# Editing a nanobody against endoribonuclease YoeB

The target is YoeB, an endoribonuclease from Oribacterium sinus. The site spans a strand near its N-terminus, a short loop and neighbouring helices, and mixes charged with hydrophobic side chains.

Target sequence: MYELKFTKQASKDYKKALQSNLKDIFEKILDELEQNPYQPPTEKLLGYPIPTFSKRVNIKHRIVYNVDNENNVVKILSMWSHYETI

Starting nanobody (VHH): QVQLVESGGGLVQAGGSLRLSCAASESTSDVYHIGWFRQAPGPEREFVATIKTIRGRPYYRNSVKGRFTISRDNAKNTVYLQMNNMKPEDTAVYYCAASVDDEPGNPVYYKYWGQGTQVTVSS

Predicted complex (target, then binder):
Amino acid sequence: MYELKFTKQASKDYKKALQSNLKDIFEKILDELEQNPYQPPTEKLLGYPIPTFSKRVNIKHRIVYNVDNENNVVKILSMWSHYETI
Amino acid sequence: QVQLVESGGGLVQAGGSLRLSCAASESTSDVYHIGWFRQAPGPEREFVATIKTIRGRPYYRNSVKGRFTISRDNAKNTVYLQMNNMKPEDTAVYYCAASVDDEPGNPVYYKYWGQGTQVTVSS
Repeated sequence: MYELKFTKQASKDYKKALQSNLKDIFEKILDELEQNPYQPPTEKLLGYPIPTFSKRVNIKHRIVYNVDNENNVVKILSMWSHYETI
Repeated sequence: QVQLVESGGGLVQAGGSLRLSCAASESTSDVYHIGWFRQAPGPEREFVATIKTIRGRPYYRNSVKGRFTISRDNAKNTVYLQMNNMKPEDTAVYYCAASVDDEPGNPVYYKYWGQGTQVTVSS
């Protein structure tokens, strides 16, 4: 079981999510992250000092988070980001 | 700017109950927790309980767990502390406070503070 923590940007994004038709999807994914932040599907993002991942919500939105296994913390970095192909 | 106004303090017999309210002037994006600290005679403010503004997770000091319940009414921007089975050691000035960091119990991270409300538990 992981504790979710939110950056300032992620807190703003969460408010947007609650006011959208995607509220239930976002809450479901956040519940999944509390249980297992490694549950597929997720994309590992390279170049970060701690394990950092992206979960797709839909074609437009994704949740970006990192995992601190020593403290059982998932830090939500953003959750309203538009998906862009690299 | 967040302004916090406490109410509901007073005198209660040991074993009794009180409900404190903390009305916030507005919800701000930089507030992570709204909660309660208390100060008995002495220099130290003691963490009591706090509630996370996102998803409503509560945190309690161990000595109040099971006796106190914190809750939030998002529509009214108000946080409540229901205090049951009160003991003389709960006597203190109770301060509502709002944090600017996602760390629940450390007063250093609480930027906004109310004026305090006296709670007295008589034996």

Structures and outcomes here are computed rather than measured, with each edit judged by how a model rates the predicted interface. Every round edits the parent, meaning the best binder so far. Numbering runs sequentially along each chain and follows no antibody scheme.

## Round 1: p.Tyr59Pro

What does proline at position 59 of CDR2 do? The predicted effect is strongly negative.

Binder Tyr59 lies against target Glu3 and hydrogen-bonds to it, whereas the variant cannot be placed reliably. Proline removes the ring and hydroxyl, and may also distort the backbone. The parent stays.

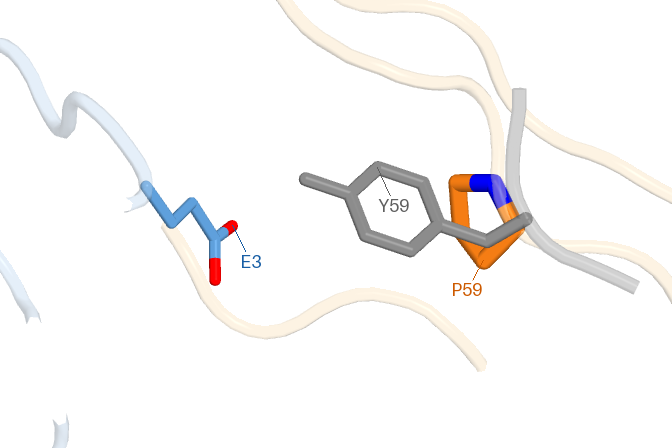
The p.Tyr59Pro edit beside target Glu3, with the old side chain gray, the new one orange and the target blue. Throughout, dashed lines are the polar contacts of just the one model drawn; only those that persist from model to model count as bonds in the text.

## Round 2: p.Thr28Val, p.Tyr32Thr, p.Arg55Leu

How do Val28 and Thr32 in CDR1 fare with Leu55 in CDR2? Together they have a large negative predicted effect and are dropped.

In the parent, Thr28 makes a backbone hydrogen bond with target Lys15, and Tyr32 bonds to the backbone of target Phe6 and Lys8. Binder Arg55 lies along target Leu4, Tyr14 and Leu30, forming salt bridges to Glu27, Asp31 and Glu34. The variant has no dependable pose. Leucine cannot pair with those acids, though its share of the loss is unknown.

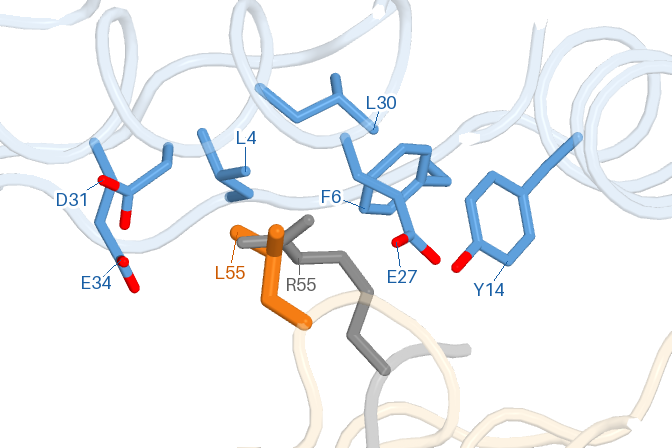
The p.Arg55Leu edit among target Tyr14, Glu27, Leu30, Asp31 and Glu34.

## Round 3: p.Ile54Tyr

What if tyrosine replaces Ile54 in CDR2? The prediction is sharply negative, so isoleucine stays.

Binder Ile54 nestles against target Phe6, Ser11 and Tyr14. With tyrosine, the model finds no convincing arrangement, perhaps because this largely aromatic patch has room only for a compact hydrophobic group.

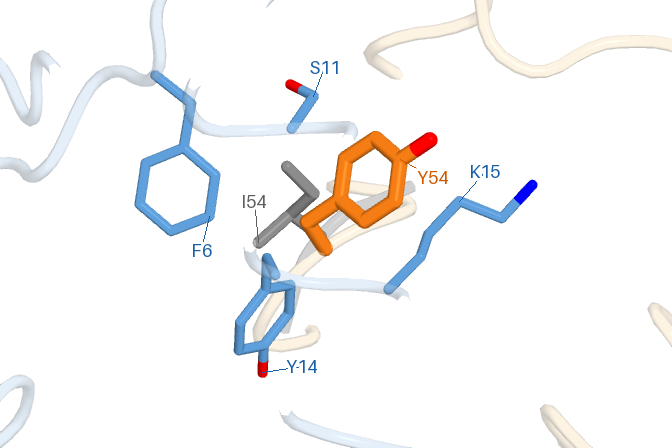
The p.Ile54Tyr edit with target Phe6, Ser11, Tyr14 and Lys15.

## Round 4: p.Tyr32Thr, p.Asp102Ile, p.Glu103His

What comes of combining Thr32 with Ile102 and His103 in CDR3? The predicted effect is negative, and the parent is kept.

Binder Asp102 rests on target Lys5 and hydrogen-bonds to the backbone of target Phe6, while binder Glu103 forms a salt bridge with that lysine. The variant's placement is uncertain. Losing the acids, the Tyr32 side chain or both could be responsible.

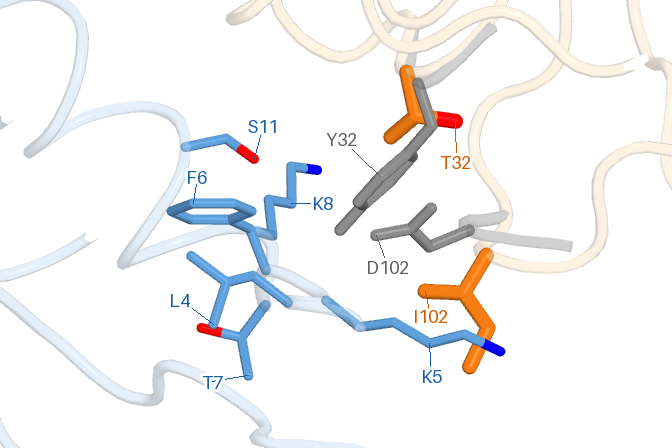
The p.Asp102Ile and p.Tyr32Thr edits laid onto the parent's pose, near target Lys5, Phe6 and Lys8.

## Round 5: p.Gly105Tyr

What does tyrosine in place of CDR3's Gly105 do? Its predicted effect is positive, and this variant becomes the parent.

Neither residue keeps a steady contact with the target, so the contacts do not explain the gain. Replacing a flexible glycine might restrict the loop's shape.

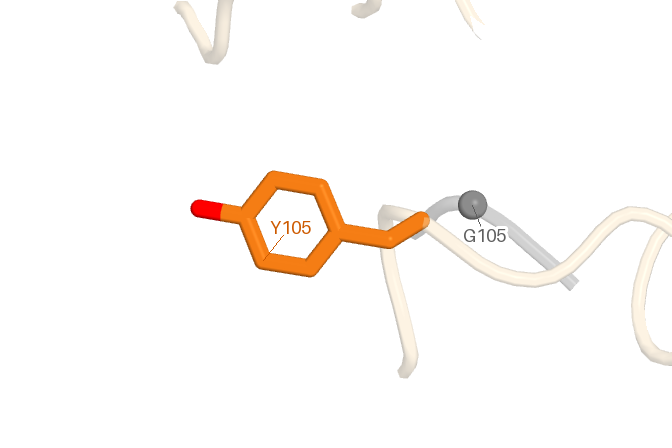
The p.Gly105Tyr edit, with no target residue near enough to draw.

## Round 6: p.Asp101Thr

How does threonine fare at position 101 of CDR3? The predicted effect is about neutral, and Asp101 stays.

Neither side chain engages the target consistently, which may be why removing this charge matters little.

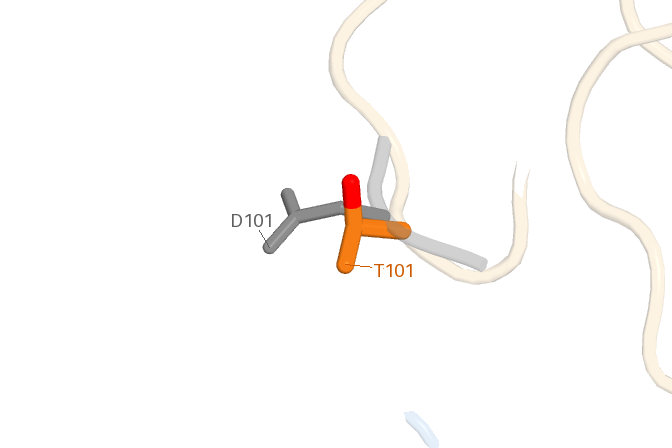
The p.Asp101Thr edit, with no target residue within drawing range.

## Round 7: p.Tyr32Trp

What if tryptophan replaces Tyr32 in CDR1? The prediction is negative, and the edit is set aside.

The tyrosine's hydrogen bonds to the target backbone give way to packing against target Phe6, Thr7 and Lys8. Binder Arg55 also gains contact with target Phe6. New contacts need not mean a better fit: the bulky indole may sit awkwardly here.

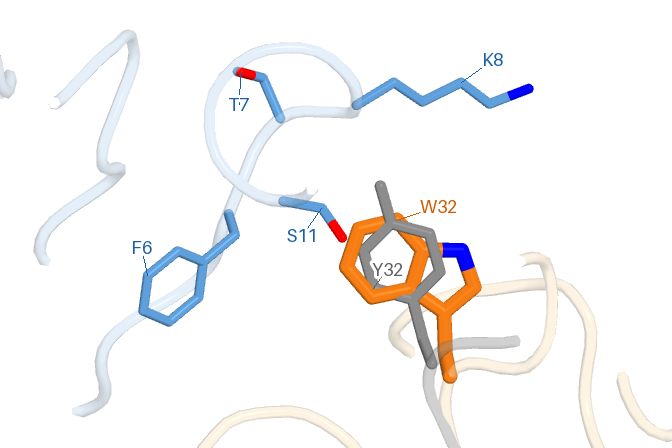
The p.Tyr32Trp edit beside target Phe6, Thr7, Lys8 and Ser11.

## Round 8: p.Tyr59Gly

What follows when binder Tyr59 becomes glycine? A negative predicted effect leaves the parent in place.

Position 59 loses its hold on target Glu3, and binder Arg57 stops packing there too. Elsewhere, binder Lys52 meets target Glu3, binder Arg55 meets target Phe6, and Arg57 forms a salt bridge with target Glu34. These gains apparently fail to replace the tyrosine's ring and hydrogen bond.

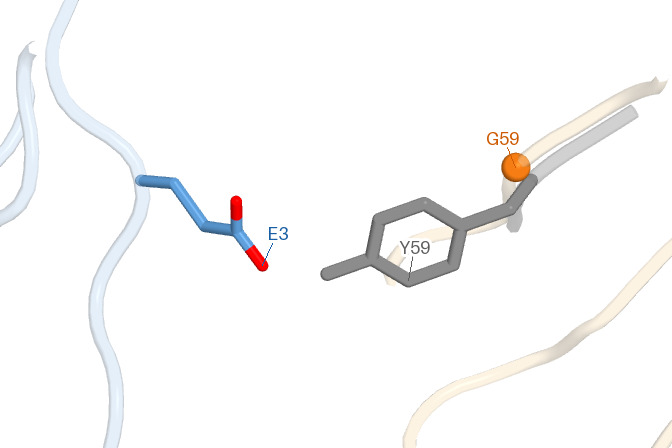
The p.Tyr59Gly edit next to target Glu3.

## Round 9: p.Tyr32Phe, p.His33Tyr, p.Lys52Gln

How do Phe32 and Tyr33 in CDR1 fare with Gln52 in CDR2? The predicted effect is strongly negative, and the set is discarded.

In the parent, Tyr32 bonds to the target backbone, Lys52 does likewise at target Leu4, and His33 has no lasting contact. No reliable complex emerges for the variant. A shorter, neutral glutamine might miss the lysine's bond, but this round cannot separate the edits.

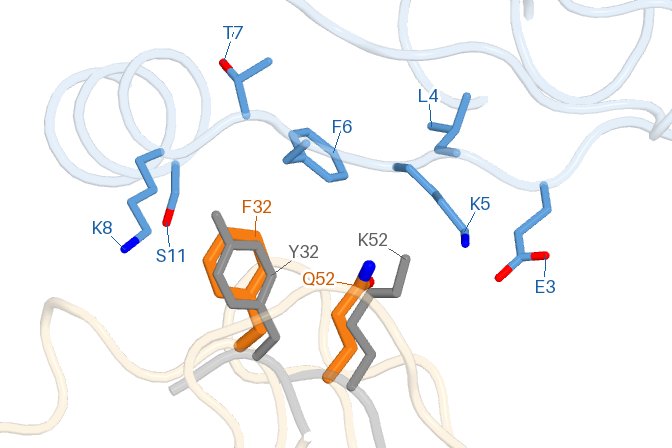
The p.Tyr32Phe and p.Lys52Gln edits along target Glu3 to Lys8 and Ser11.

## Round 10: p.Tyr32Phe

What does phenylalanine at binder position 32 do alone? The predicted effect is positive, and Phe32 joins Tyr105 in the parent.

The hydrogen bonds to the target backbone go with the hydroxyl, and the ring settles against target Phe6, Thr7, Lys8 and Ser11. This surface seems to suit a plain phenyl ring better than tyrosine or the larger tryptophan. The previous round's loss therefore points to its other edits, alone or in combination with this one.

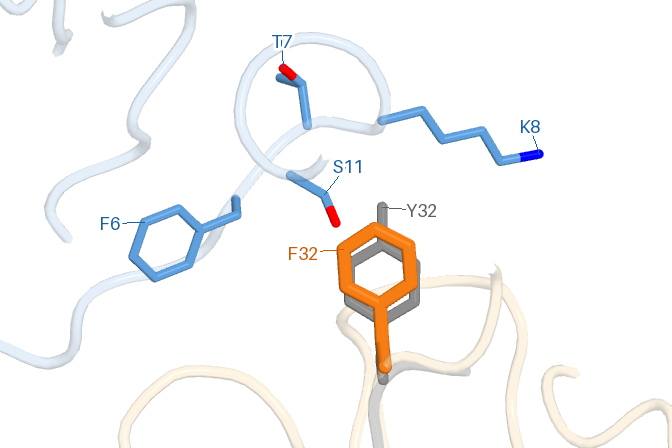
The p.Tyr32Phe edit with target Phe6, Thr7, Lys8 and Ser11.

## Round 11: p.Ser29Asp

What if aspartate replaces Ser29 in CDR1? The prediction is essentially neutral, so the parent keeps serine.

Both residues make a backbone hydrogen bond with target Lys15. The added negative charge yields no salt bridge, consistent with the side chain mattering little here.

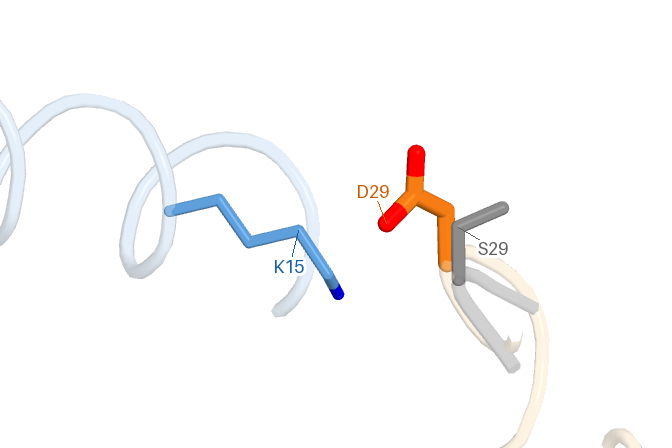
The p.Ser29Asp edit near target Lys15.

## Round 12: p.Asp102Ser

How does serine fare at position 102 of CDR3? Its predicted effect is large and negative, and Asp102 stays.

The aspartate touches target Lys5 and bonds to the backbone of target Phe6, while the serine variant has no trustworthy placement. This single edit suggests that the carboxylate's reach, its charge beside the lysine, or both are important.

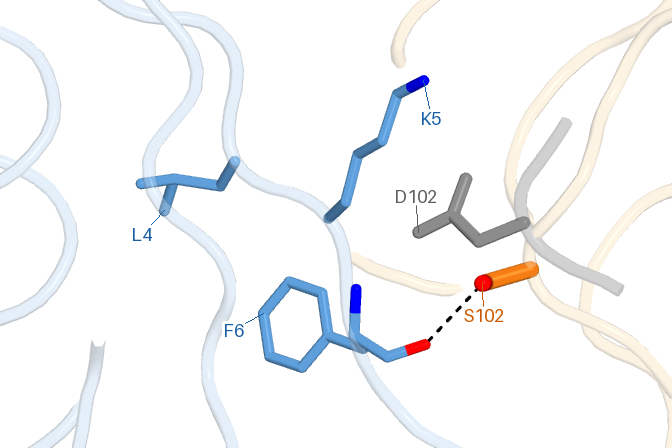
The p.Asp102Ser edit beside target Leu4, Lys5 and Phe6.

## Round 13: p.Lys52Arg, p.Val108Leu, p.Tyr109Asn

What comes of Arg52 in CDR2 with Leu108 and Asn109 in CDR3? The predicted effect is negative, and none is carried forward.

Arginine keeps the lysine's bond to the backbone of target Leu4 and adds packing on target Phe6. Binder Asp102 gains a backbone hydrogen bond with target Lys5, but binder Tyr59 no longer packs against target Glu3. Binder positions 108 and 109 lack steady target contacts before and after. The cost could lie in the shifted contacts or in CDR3's shape.

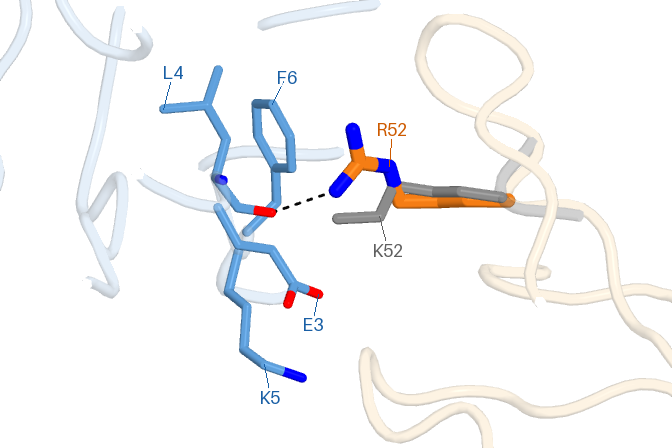
The p.Lys52Arg edit along target Glu3, Leu4, Lys5 and Phe6.

## Round 14: p.Phe32Pro

What happens when binder Phe32 becomes proline? The prediction turns strongly negative, and phenylalanine remains.

The ring that covers target Phe6, Thr7, Lys8 and Ser11 is gone, and the model cannot dock the variant with confidence. Proline probably covers too little surface and may bend CDR1.

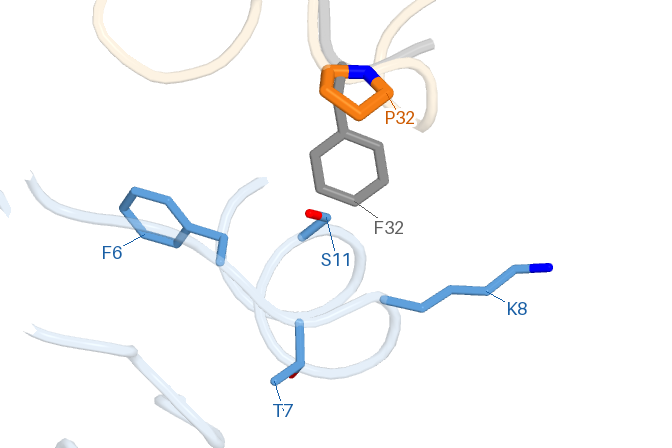
The p.Phe32Pro edit facing target Phe6, Thr7, Lys8 and Ser11.

## Round 15: p.Arg55Phe, p.Tyr59Phe, p.Asp102Asn

How does the binder fare with Phe55, Phe59 and Asn102? The set has a strongly negative predicted effect and is dropped.

It removes the charge that pairs with target Glu27, Asp31 and Glu34, the hydroxyl facing target Glu3, and the acid beside target Lys5. The resulting pose is unreliable, and any of these losses could contribute.

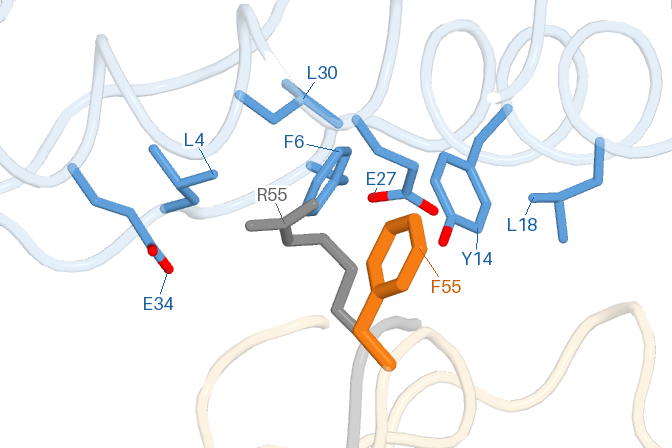
The p.Arg55Phe edit laid onto the parent's pose, near target Tyr14, Glu27, Leu30 and Glu34.

## Round 16: p.Tyr59Gly, p.Asp102Asn, p.Pro104Leu

What do Gly59, Asn102 and Leu104 do together in the binder? Their predicted effect is heavily negative, so the parent stands.

The edits alter the partners of target Glu3, Lys5 and Phe6, and no clear pose results. Gly59 is already unfavorable alone in an earlier parent. Neutralizing Asp102 may add to that, as may replacing Pro104, which has no steady target contact but could brace CDR3.

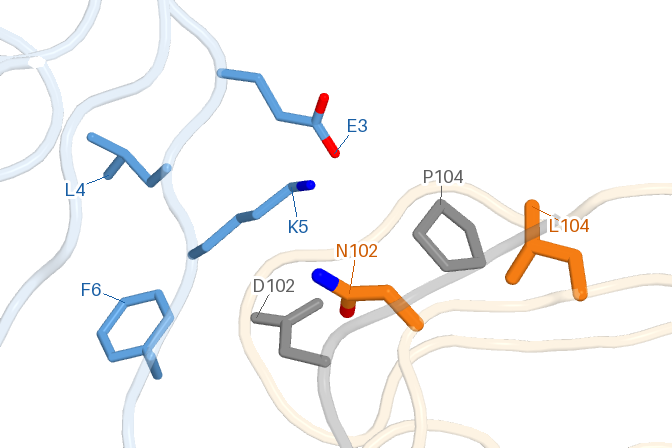
The p.Asp102Asn and p.Pro104Leu edits near target Glu3 to Phe6.

## Round 17: p.Tyr59Ile, p.Asp102Pro, p.Glu103Tyr

What if the binder takes Ile59, Pro102 and Tyr103? A large negative effect is predicted, and the parent is unchanged.

The old residues supply hydrogen bonds to target Glu3 and Phe6 and a salt bridge to target Lys5. Their replacements seem poorly suited to this charged strand, but the variant's placement is uncertain and no edit is isolated.

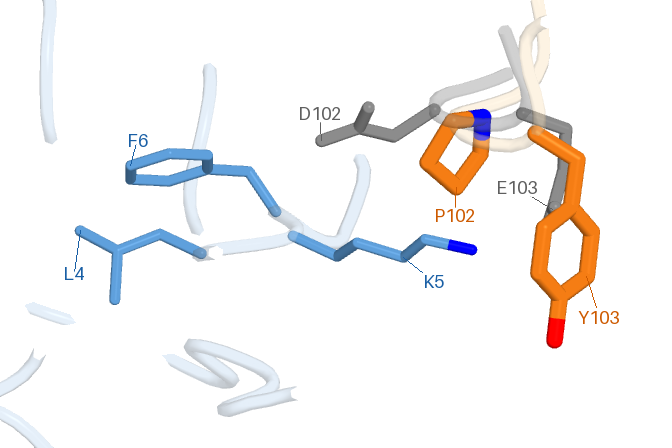
The p.Asp102Pro and p.Glu103Tyr edits laid onto the parent's pose, beside target Leu4, Lys5 and Phe6.

## Round 18: p.Ser29Asp, p.Val31Ile, p.Pro58Leu

What comes of Asp29 and Ile31 in CDR1 with Leu58 in CDR2? The predicted effect is positive, and all three are kept.

Binder position 29 trades its backbone hydrogen bond with target Lys15 for glancing contact with target Ser11 and Lys15. Binder positions 31 and 58 have no persistent target contact before or after, so the contacts leave the gain unexplained. Asp29 alone is neutral, which suggests a role for the other edits or the combination.

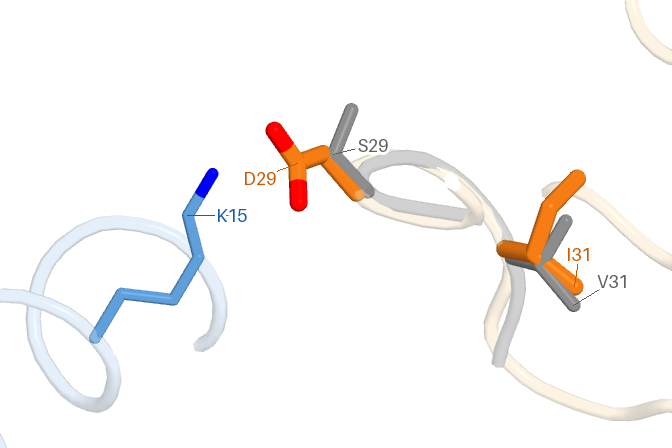
The p.Ser29Asp and p.Val31Ile edits near target Lys15.

## The resulting design

The best design overall carries p.Ser29Asp, p.Val31Ile, p.Tyr32Phe, p.Pro58Leu and p.Gly105Tyr. Relative to the start, their predicted effect is strongly positive, and the interface is modelled with confidence.

Final sequence: QVQLVESGGGLVQAGGSLRLSCAASESTDDIFHIGWFRQAPGPEREFVATIKTIRGRLYYRNSVKGRFTISRDNAKNTVYLQMNNMKPEDTAVYYCAASVDDEPYNPVYYKYWGQGTQVTVSS

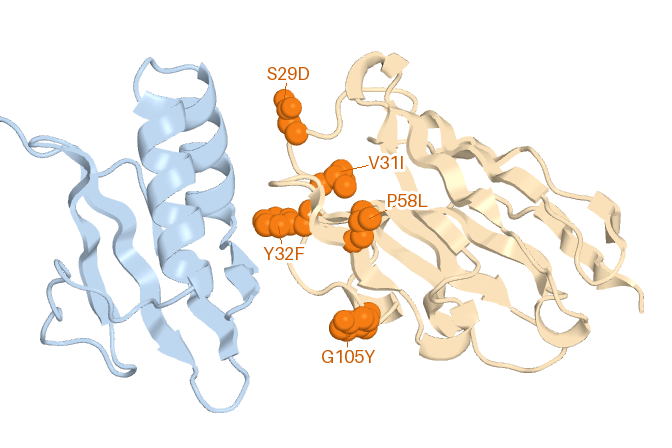
The whole final complex, with the target pale blue, the binder pale orange and side chains that differ from the start as orange spheres.

## What this target wants from a binder

Around target Phe6 and Ser11, the predictions favor closely fitted hydrophobic groups: phenylalanine at binder position 32 and a compact isoleucine at 54.

Along the target's strand, they favor polar partners. Binder Lys52 bonds to the backbone of target Leu4, binder Tyr59 and Arg57 meet target Glu3, and the binder's acidic Asp102 and Glu103 face target Lys5. Binder Arg55 answers the helical acids, target Glu27, Asp31 and Glu34. Single edits support keeping Tyr59 and Asp102. The case for Lys52, Arg55 and Glu103 rests on contacts and combined edits, and Arg57 is untested.

The predictions also favor binder Tyr105 and the group of Asp29, Ile31 and Leu58, so loop positions with little direct contact are worth exploring. They disfavor proline at binder position 32 or 59, larger side chains such as Trp32 and Tyr54, trimming Tyr59 or Asp102, and combinations that strip away the charges facing the target.